# Minibinder mutations against a Streptomyces serine/threonine protein kinase

Target, a Streptomyces serine/threonine protein kinase (possibly a single domain): MTTTRSGVRIDADSTTMNTAVPGPWALKRAVLHDELGGEPHFVRYAAADGTALRVICRAATDTGTALPANELATAFVRRATGQVLARPLRGPVVVLGAGRVGGLWRSGDLTDFHRALLYSLARERGCPGDWEVAL

Starting 73-residue minibinder: MSVEEMFEEADELGSLVSENVVDPREYARIARRLVPLFDRMARAARRGDREEVERAYREFMRYARRALREALR

This is the structural model for those sequences.
């Protein structure tokens, strides 16, 4: 493993935590499985100006248990990309940056702009993340 | 090609698949095929069975390449 991508985990109770996601597939799957509490599901949202987010959530479980709506993550994606999300994001969510390289989508670090936006939204909701306070 | 290189190639292609397949049901279906193949590679590598590592690697790469082509279509 030679790379990681920095991002944020957003839990359904609107808490946030910095996270690092490995690049290699097998290690990435293992880390994300632990972070999300289940198999990761990878979604990309892109703004009209070409900026994009990689949004990683827990796949719907075989148990049939519905995960709670993640209001902060949903608001963040809507604000960051202008996308109309037909359904809210559910359960814990990891966000990274995304871009195109050679006609392929690749994950990247969450940008400082998107981090600041997420932090602002979390503050508006009264839920500052661990990047503000160590404890 | 070394065993290390085979694992590196499989990891890279698996990452591309995960990053370009948008439909969660489709990715789950693909992962159900790729995970056992990667596990075969790992088990074979632990017992020093290079031929089996290579056989599992070729299956992994063939399926992952097809999945990526479909995702980009």
């Amino acid at each position: 493993m030679t790379t990681t991508r920095s991002g944020v985990r957003i839990d359904a109770d609107s808490t946030t935590m910095n996270t690092a996601v490995p690049g290699p597939w097998a290690l990435k799957r293992a880390v994300l499985h632990d972070e999300l509490g289940g198999e990761p599901h990878f979604v990309r949202y892109a703004a009209a100006d070409g900026t994009a987010l990689r949004v990683i959530c827990r796949a719907a479980t075989d148990t049939g248990t519905a995960l709670p709506a993640n209001e902060l993550a949903t608001a963040f994606v809507r604000r960051a990309t202008g996308q109309v999300l037909a359904r809210p994001l559910r359960g814990p969510v990891v966000v990274l940056g995304a871009g195109r390289v050679g006609g392929l989508w690749r994950s990247g670090d969450l940008t400082d702009f998107h981090r600041a936006l997420l932090y602002s939204l979390a503050r508006e909701r009264g839920c500052p993340g661990d990047w503000e306070v160590a404890l | 090609m070394s065993v290390e290189e085979m694992f590196e190639e499989a990891d890279e292609l698996g990452s591309l698949v995960s990053e370009n397949v948008v439909d969660p049901r489709e990715y789950a279906r693909i992962a159900r095929r790729l995970v056992p193949l990667f596990d075969r590679m790992a088990r074979a590598a632990r017992r020093g069975d290079r031929e089996e590592v290579e056989r599992a690697y070729r299956e992994f790469m063939r399926y992952a390449r097809r999945a990526l082509r479909e995702a980009l279509r």

All structures and binding outcomes here were computed, with no experimental measurements behind them.

## S18A

Binder S18, in helix 1, hydrogen-bonded to target K28 and rested against target F42. The S18A variant was predicted to lose affinity relative to the starting design, which remained the current lead. Alanine still touched F42 but had no hydroxyl to offer K28, a likely cost. Binder D11 and E19 also lost some polar contacts.

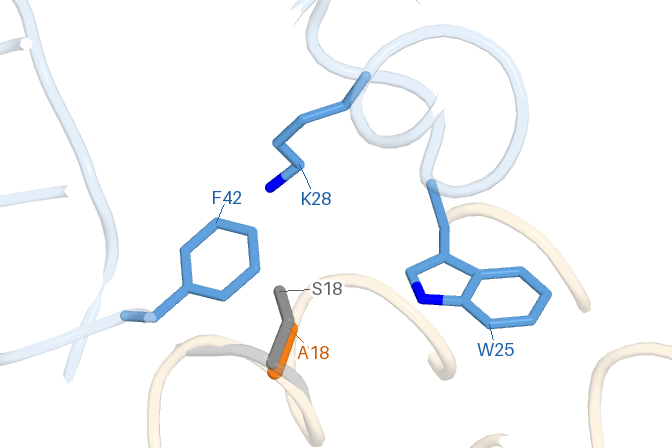
S18A with target W25, K28 and F42; close-ups show the old side chain in gray, the new in orange and target residues in blue. Only one of the repeated predictions is pictured each time, with dashes for its possible hydrogen bonds; a bond that most other predictions lack is treated as absent in the text.

## E19Y

Binder E19, in helix 1, formed salt bridges with target K28 and R106, hydrogen-bonded to S107 and made a backbone hydrogen bond with R54. Model output for E19Y: impaired binding. Tyrosine lay against the same target residues and hydrogen-bonded to K28, but the salt bridges and S107 bond disappeared. A neutral ring seemed a poor substitute for a carboxylate in this basic patch.

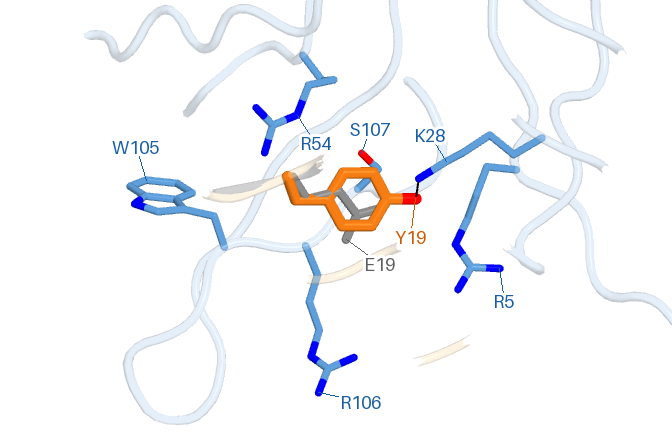
E19Y with target K28, R54, R106, S107 and nearby residues.

## L16E

Binder L16, in helix 1, lay against target L104 and R106. Checked in silico, L16E looked like a downgrade. Glutamate kept the L104 contact and formed a salt bridge with R106, while binder E19 lost its own bridge to that arginine. The added acid may simply have competed for an occupied partner.

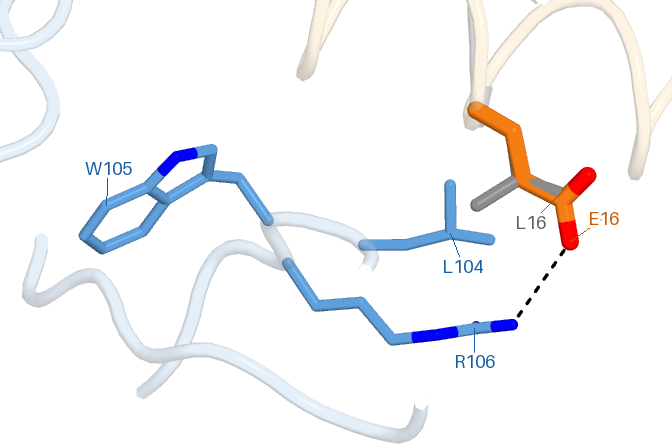
L16E with target L104, W105 and R106.

## D11F

Binder D11, in helix 1, touched target P24 and hydrogen-bonded to the backbone of target W25 and A26. The predicted outcome for D11F, against the current lead, was a large loss. The variant could not be placed reliably on the target. Phenylalanine is bulky and cannot accept those hydrogen bonds, which probably ruled out a close approach to the start of this target helix.

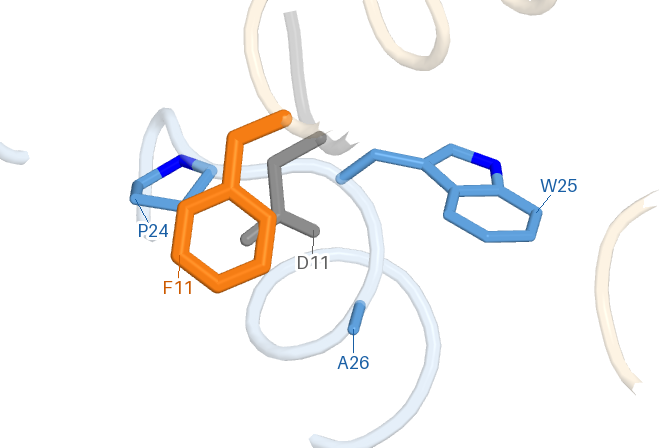
D11F with target P24, W25 and A26.

## E19Q

E19Q removed the charge that binder E19 presented to target K28 and R106 while preserving its shape. This variant was predicted to lose affinity. Glutamine still touched R106 and hydrogen-bonded to target S107, but formed no salt bridges. With size nearly unchanged, the missing charge was the likeliest cause.

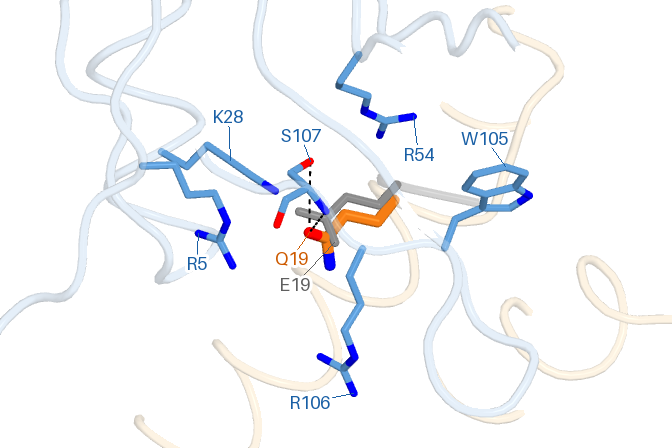
E19Q with target K28, R54, R106, S107 and nearby residues.

## N20L

Binder N20, in helix 1, leaned on target W105 and hydrogen-bonded to its backbone. Model output for N20L: severely impaired binding. No dependable bound structure emerged. Leucine is similar in size but has no polar group, suggesting that the bond to the target strand mattered more than hydrophobic contact with the tryptophan.

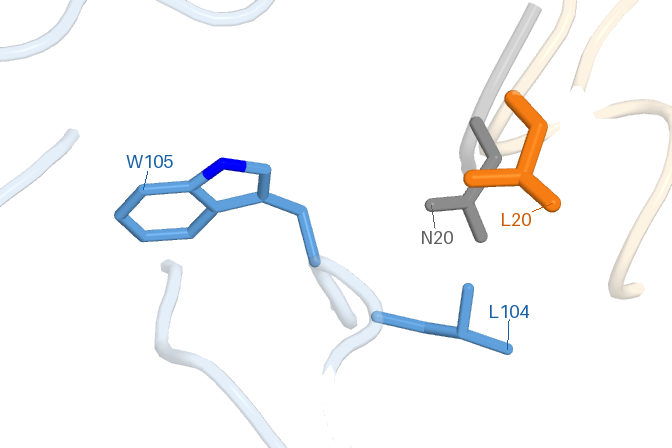
N20L with target L104 and W105.

## L34I

Binder L34, in helix 2, was one of the hydrophobic residues surrounding target W25. Checked in silico, L34I looked like a major downgrade. Isoleucine still touched W25, and although binder D11 lost its main-chain bond to that residue, the contacts did not explain so large a drop. Branching closer to the backbone may have disturbed the helix or its packing.

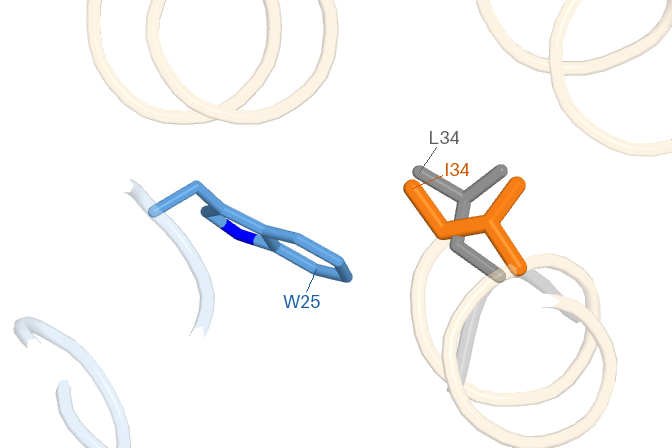
L34I with target W25.

## E19R

E19R reversed the charge of binder E19, the salt-bridge partner of target K28 and R106. Its predicted outcome, relative to the current lead, was a large loss. The binding arrangement became uncertain. Repulsion between a long, positive side chain and the target's lysine and arginines plausibly made this worse than the neutral glutamine.

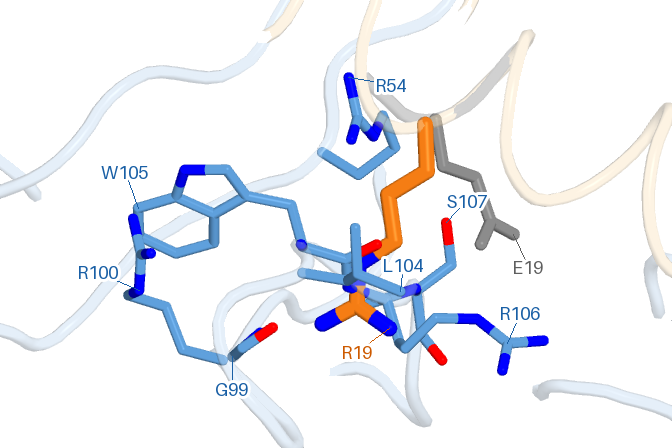
E19R laid onto the earlier design's pose, with target R54, R106, S107 and nearby residues.

## E19L

E19L put a hydrocarbon where binder E19 had paired with target K28 and R106 and hydrogen-bonded to S107. The variant was predicted to lose much of its affinity, and no convincing complex was found. Tyrosine and glutamine had each retained some side-chain hydrogen bonding; leucine could offer none, probably leaving the target's polar groups unsatisfied.

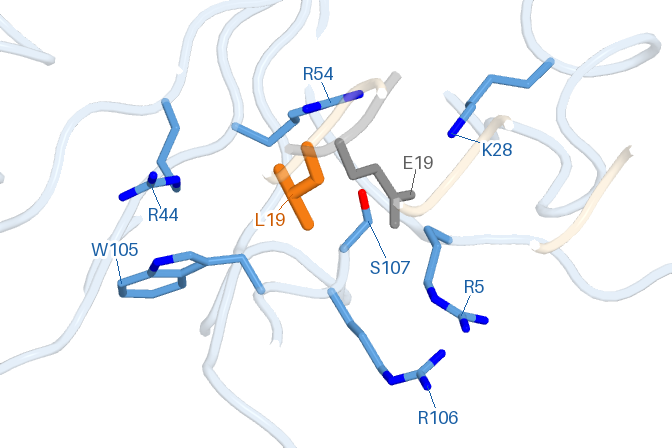
E19L with target K28, R44, R54, R106, S107 and nearby residues.

## F38Y

Binder F38, in helix 2, sat against target W25 and A26. Model output for F38Y: greatly improved binding. The variant became the current lead, and Y38 was carried forward. Tyrosine touched the same residues and made no new hydrogen bond to the target, so its contacts left the gain unexplained. The hydroxyl may have helped settle the ring while preserving aromatic packing.

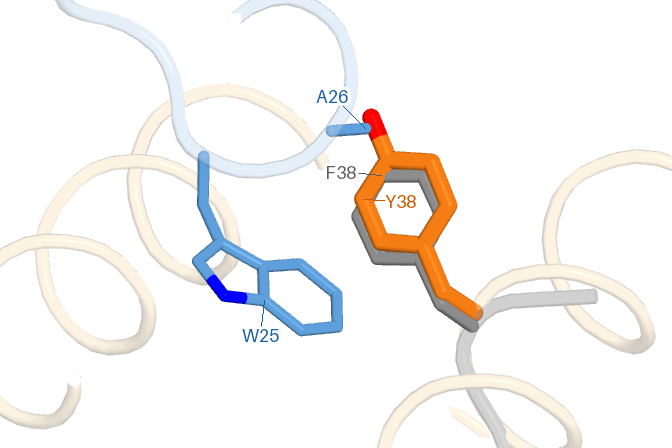
F38Y with target W25 and A26.

## D11N

In the current lead, binder D11 still touched target P24 and bonded to the backbone of W25 and A26. Checked in silico, D11N looked like a wash, and it was not kept. Asparagine preserved the P24 contact and the side-chain hydrogen bonds, though the main-chain bond to W25 disappeared. Together with D11F, this suggested that a compact hydrogen-bond acceptor mattered more than charge.

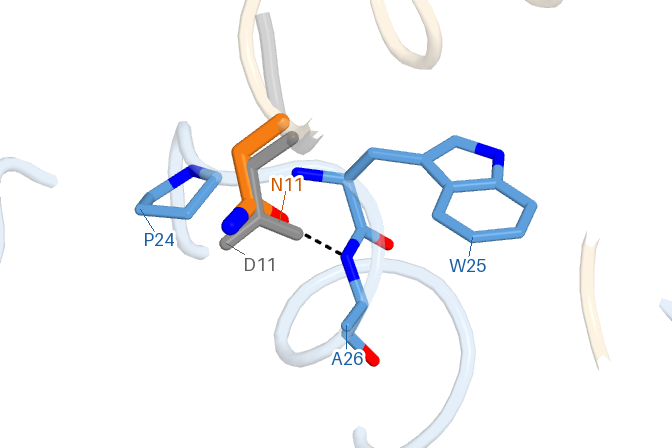
D11N with target P24, W25 and A26.

## A28L

Binder A28, in helix 2, had no consistent contact with the target. The predicted outcome for A28L, compared with the current lead, was essentially no change, so alanine stayed. Leucine reached target E39, A59 and T61. This partly polar patch outside the main site apparently offered little reward for added hydrophobic contact.

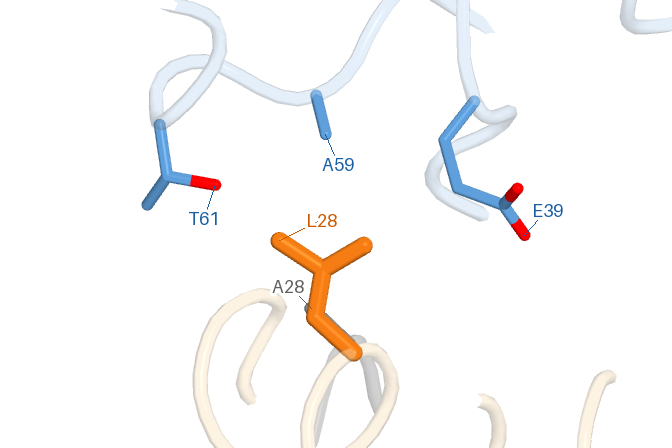
A28L with target E39, A59 and T61.

## E19N

In the current lead, binder E19 formed a salt bridge with target K28, touched R106, hydrogen-bonded to S107 and made backbone bonds with R44 and R54. The E19N variant was predicted to lose affinity. Asparagine retained those hydrogen bonds and the R106 contact, but not the salt bridge. As with glutamine, a neutral amide seemed only a partial replacement for the acid.

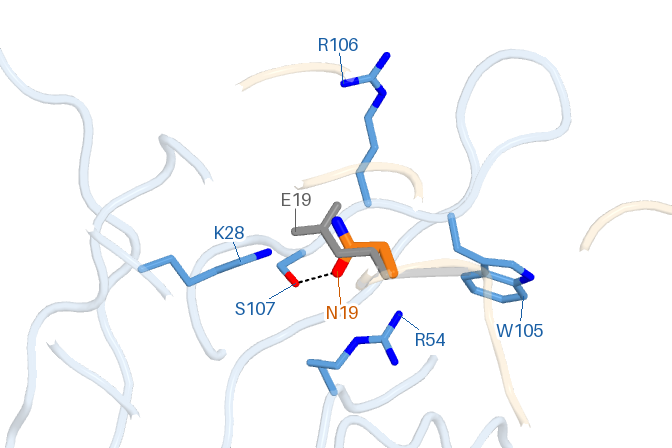
E19N with target K28, R54, W105, R106 and S107.

## L16A

L16A trimmed the binder leucine that rested on target L104 and R106. Model output for L16A: roughly unaltered binding. The current lead kept its leucine. Alanine only grazed R106, while binder L68 came into contact with L104. Either the leucine contributed little or this new contact compensated, which suggested that L16E had suffered from its charge more than from lost packing.

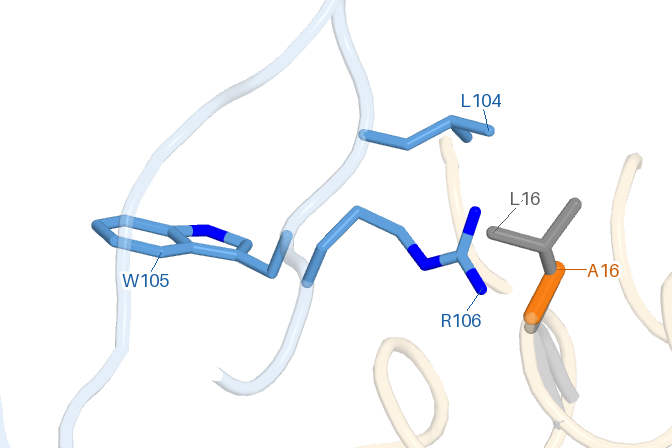
L16A with target L104, W105 and R106.

## Y38M

Binder Y38 held its ring against target W25 and A26. Checked in silico, Y38M looked like a severe downgrade. Methionine touched W25 but not A26, and binder D11 and S15 both lost hydrogen bonds to the W25 backbone. A flexible chain probably could not support this region as a rigid aromatic ring did.

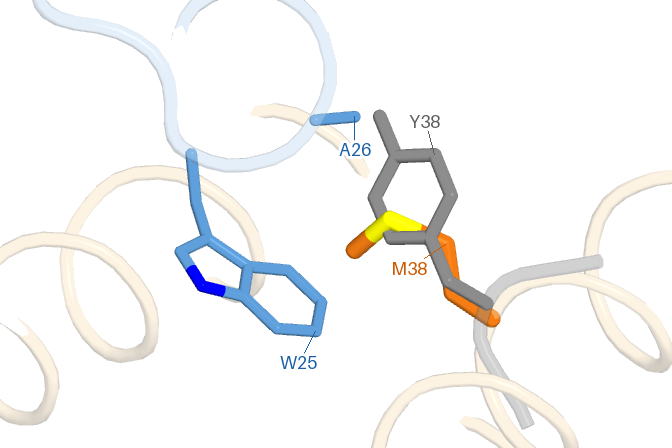
Y38M with target W25 and A26.

## S15N

Binder S15, in helix 1, hydrogen-bonded to the backbone of target G23 and W25 in the current lead. Against that design, the predicted outcome for S15N was a gain, and the variant carrying both N15 and Y38 became the current lead. Asparagine kept the G23 bond, packed against W25 and hydrogen-bonded to target K28. Binder S18 moved from target K28 and F42 to R54. The longer amide probably helped by linking the target's loop and helix, although neighboring contacts changed too.

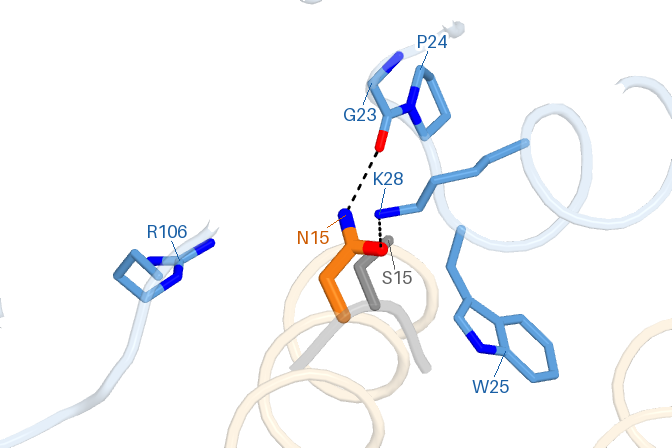
S15N with target G23, P24, W25, K28 and R106.

## Y27I

Binder Y27, in helix 2, hydrogen-bonded to target W25 and lay against F42. The Y27I variant was predicted to keep about the affinity of the current lead and was not adopted. Isoleucine retained the F42 contact without the W25 bond, while binder E19 switched its salt bridge from target R106 to K28. Hydrophobic contact with F42 appeared sufficient here.

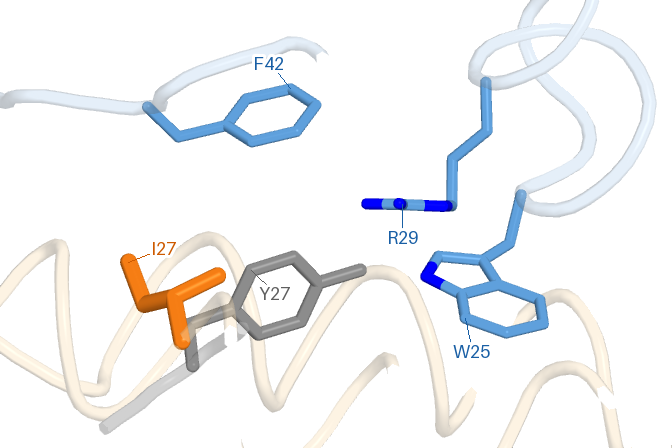
Y27I with target W25, R29 and F42.

## L16F

In the current lead, binder L16 touched only target R106. Model output for L16F: impaired binding, so leucine stayed. Phenylalanine reached target L104 as well, binder E19 gained bonds to target K28 and R54, and binder S18 lost its backbone bond to R54. These contacts did not readily explain the decline. Since alanine had been tolerated, the large ring may have crowded its neighbors.

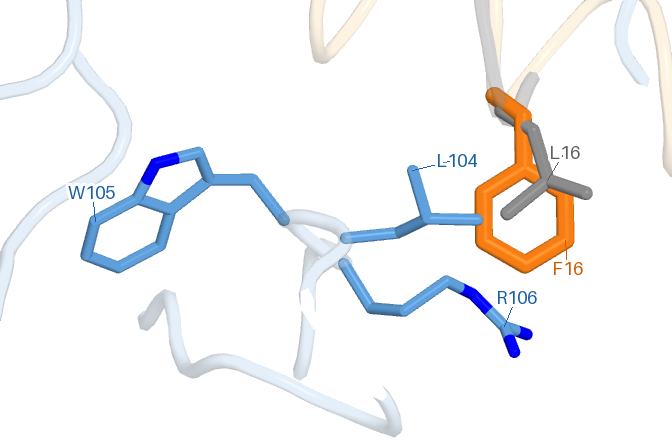
L16F with target L104, W105 and R106.

## Final design

The best design was S15N+F38Y. It had a confidently modelled interface and was predicted to bind far better than the starting design.

Final sequence: MSVEEMFEEADELGNLVSENVVDPREYARIARRLVPLYDRMARAARRGDREEVERAYREFMRYARRALREALR

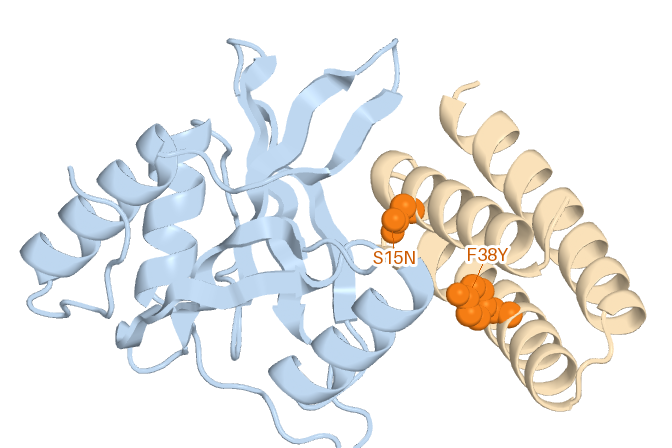
The whole final complex, with the target in pale blue, the binder in pale orange and the side chains of S15N+F38Y as orange spheres.

## What this target wants from a binder

The predictions favored a closely fitted hydrophobic pocket around target W25, lined by binder L34, V35, Y38 and F60. Position 38 did best with an aromatic ring, tyrosine above phenylalanine, and position 34 preferred leucine to isoleucine. V35 and F60 were not varied.

Along binder helix 1, the predictions favored specific polar partners. Position 11 suited aspartate or asparagine against the backbone of target W25 and A26. Asparagine suited position 15, reaching target G23 and K28, as well as position 20, bonding to the W105 backbone. Serine outperformed alanine at 18. At 19, glutamate beat every replacement tried, consistent with its place among target K28, R106 and S107.

The changes to avoid, as modelled, were hydrophobic replacements at binder positions 11, 19 and 20, a positive charge at 19, and an acid or large ring at 16. Alanine at 16, isoleucine at 27 and leucine at 28 were tolerated without benefit. Additional contacts alone did not reliably improve predicted binding.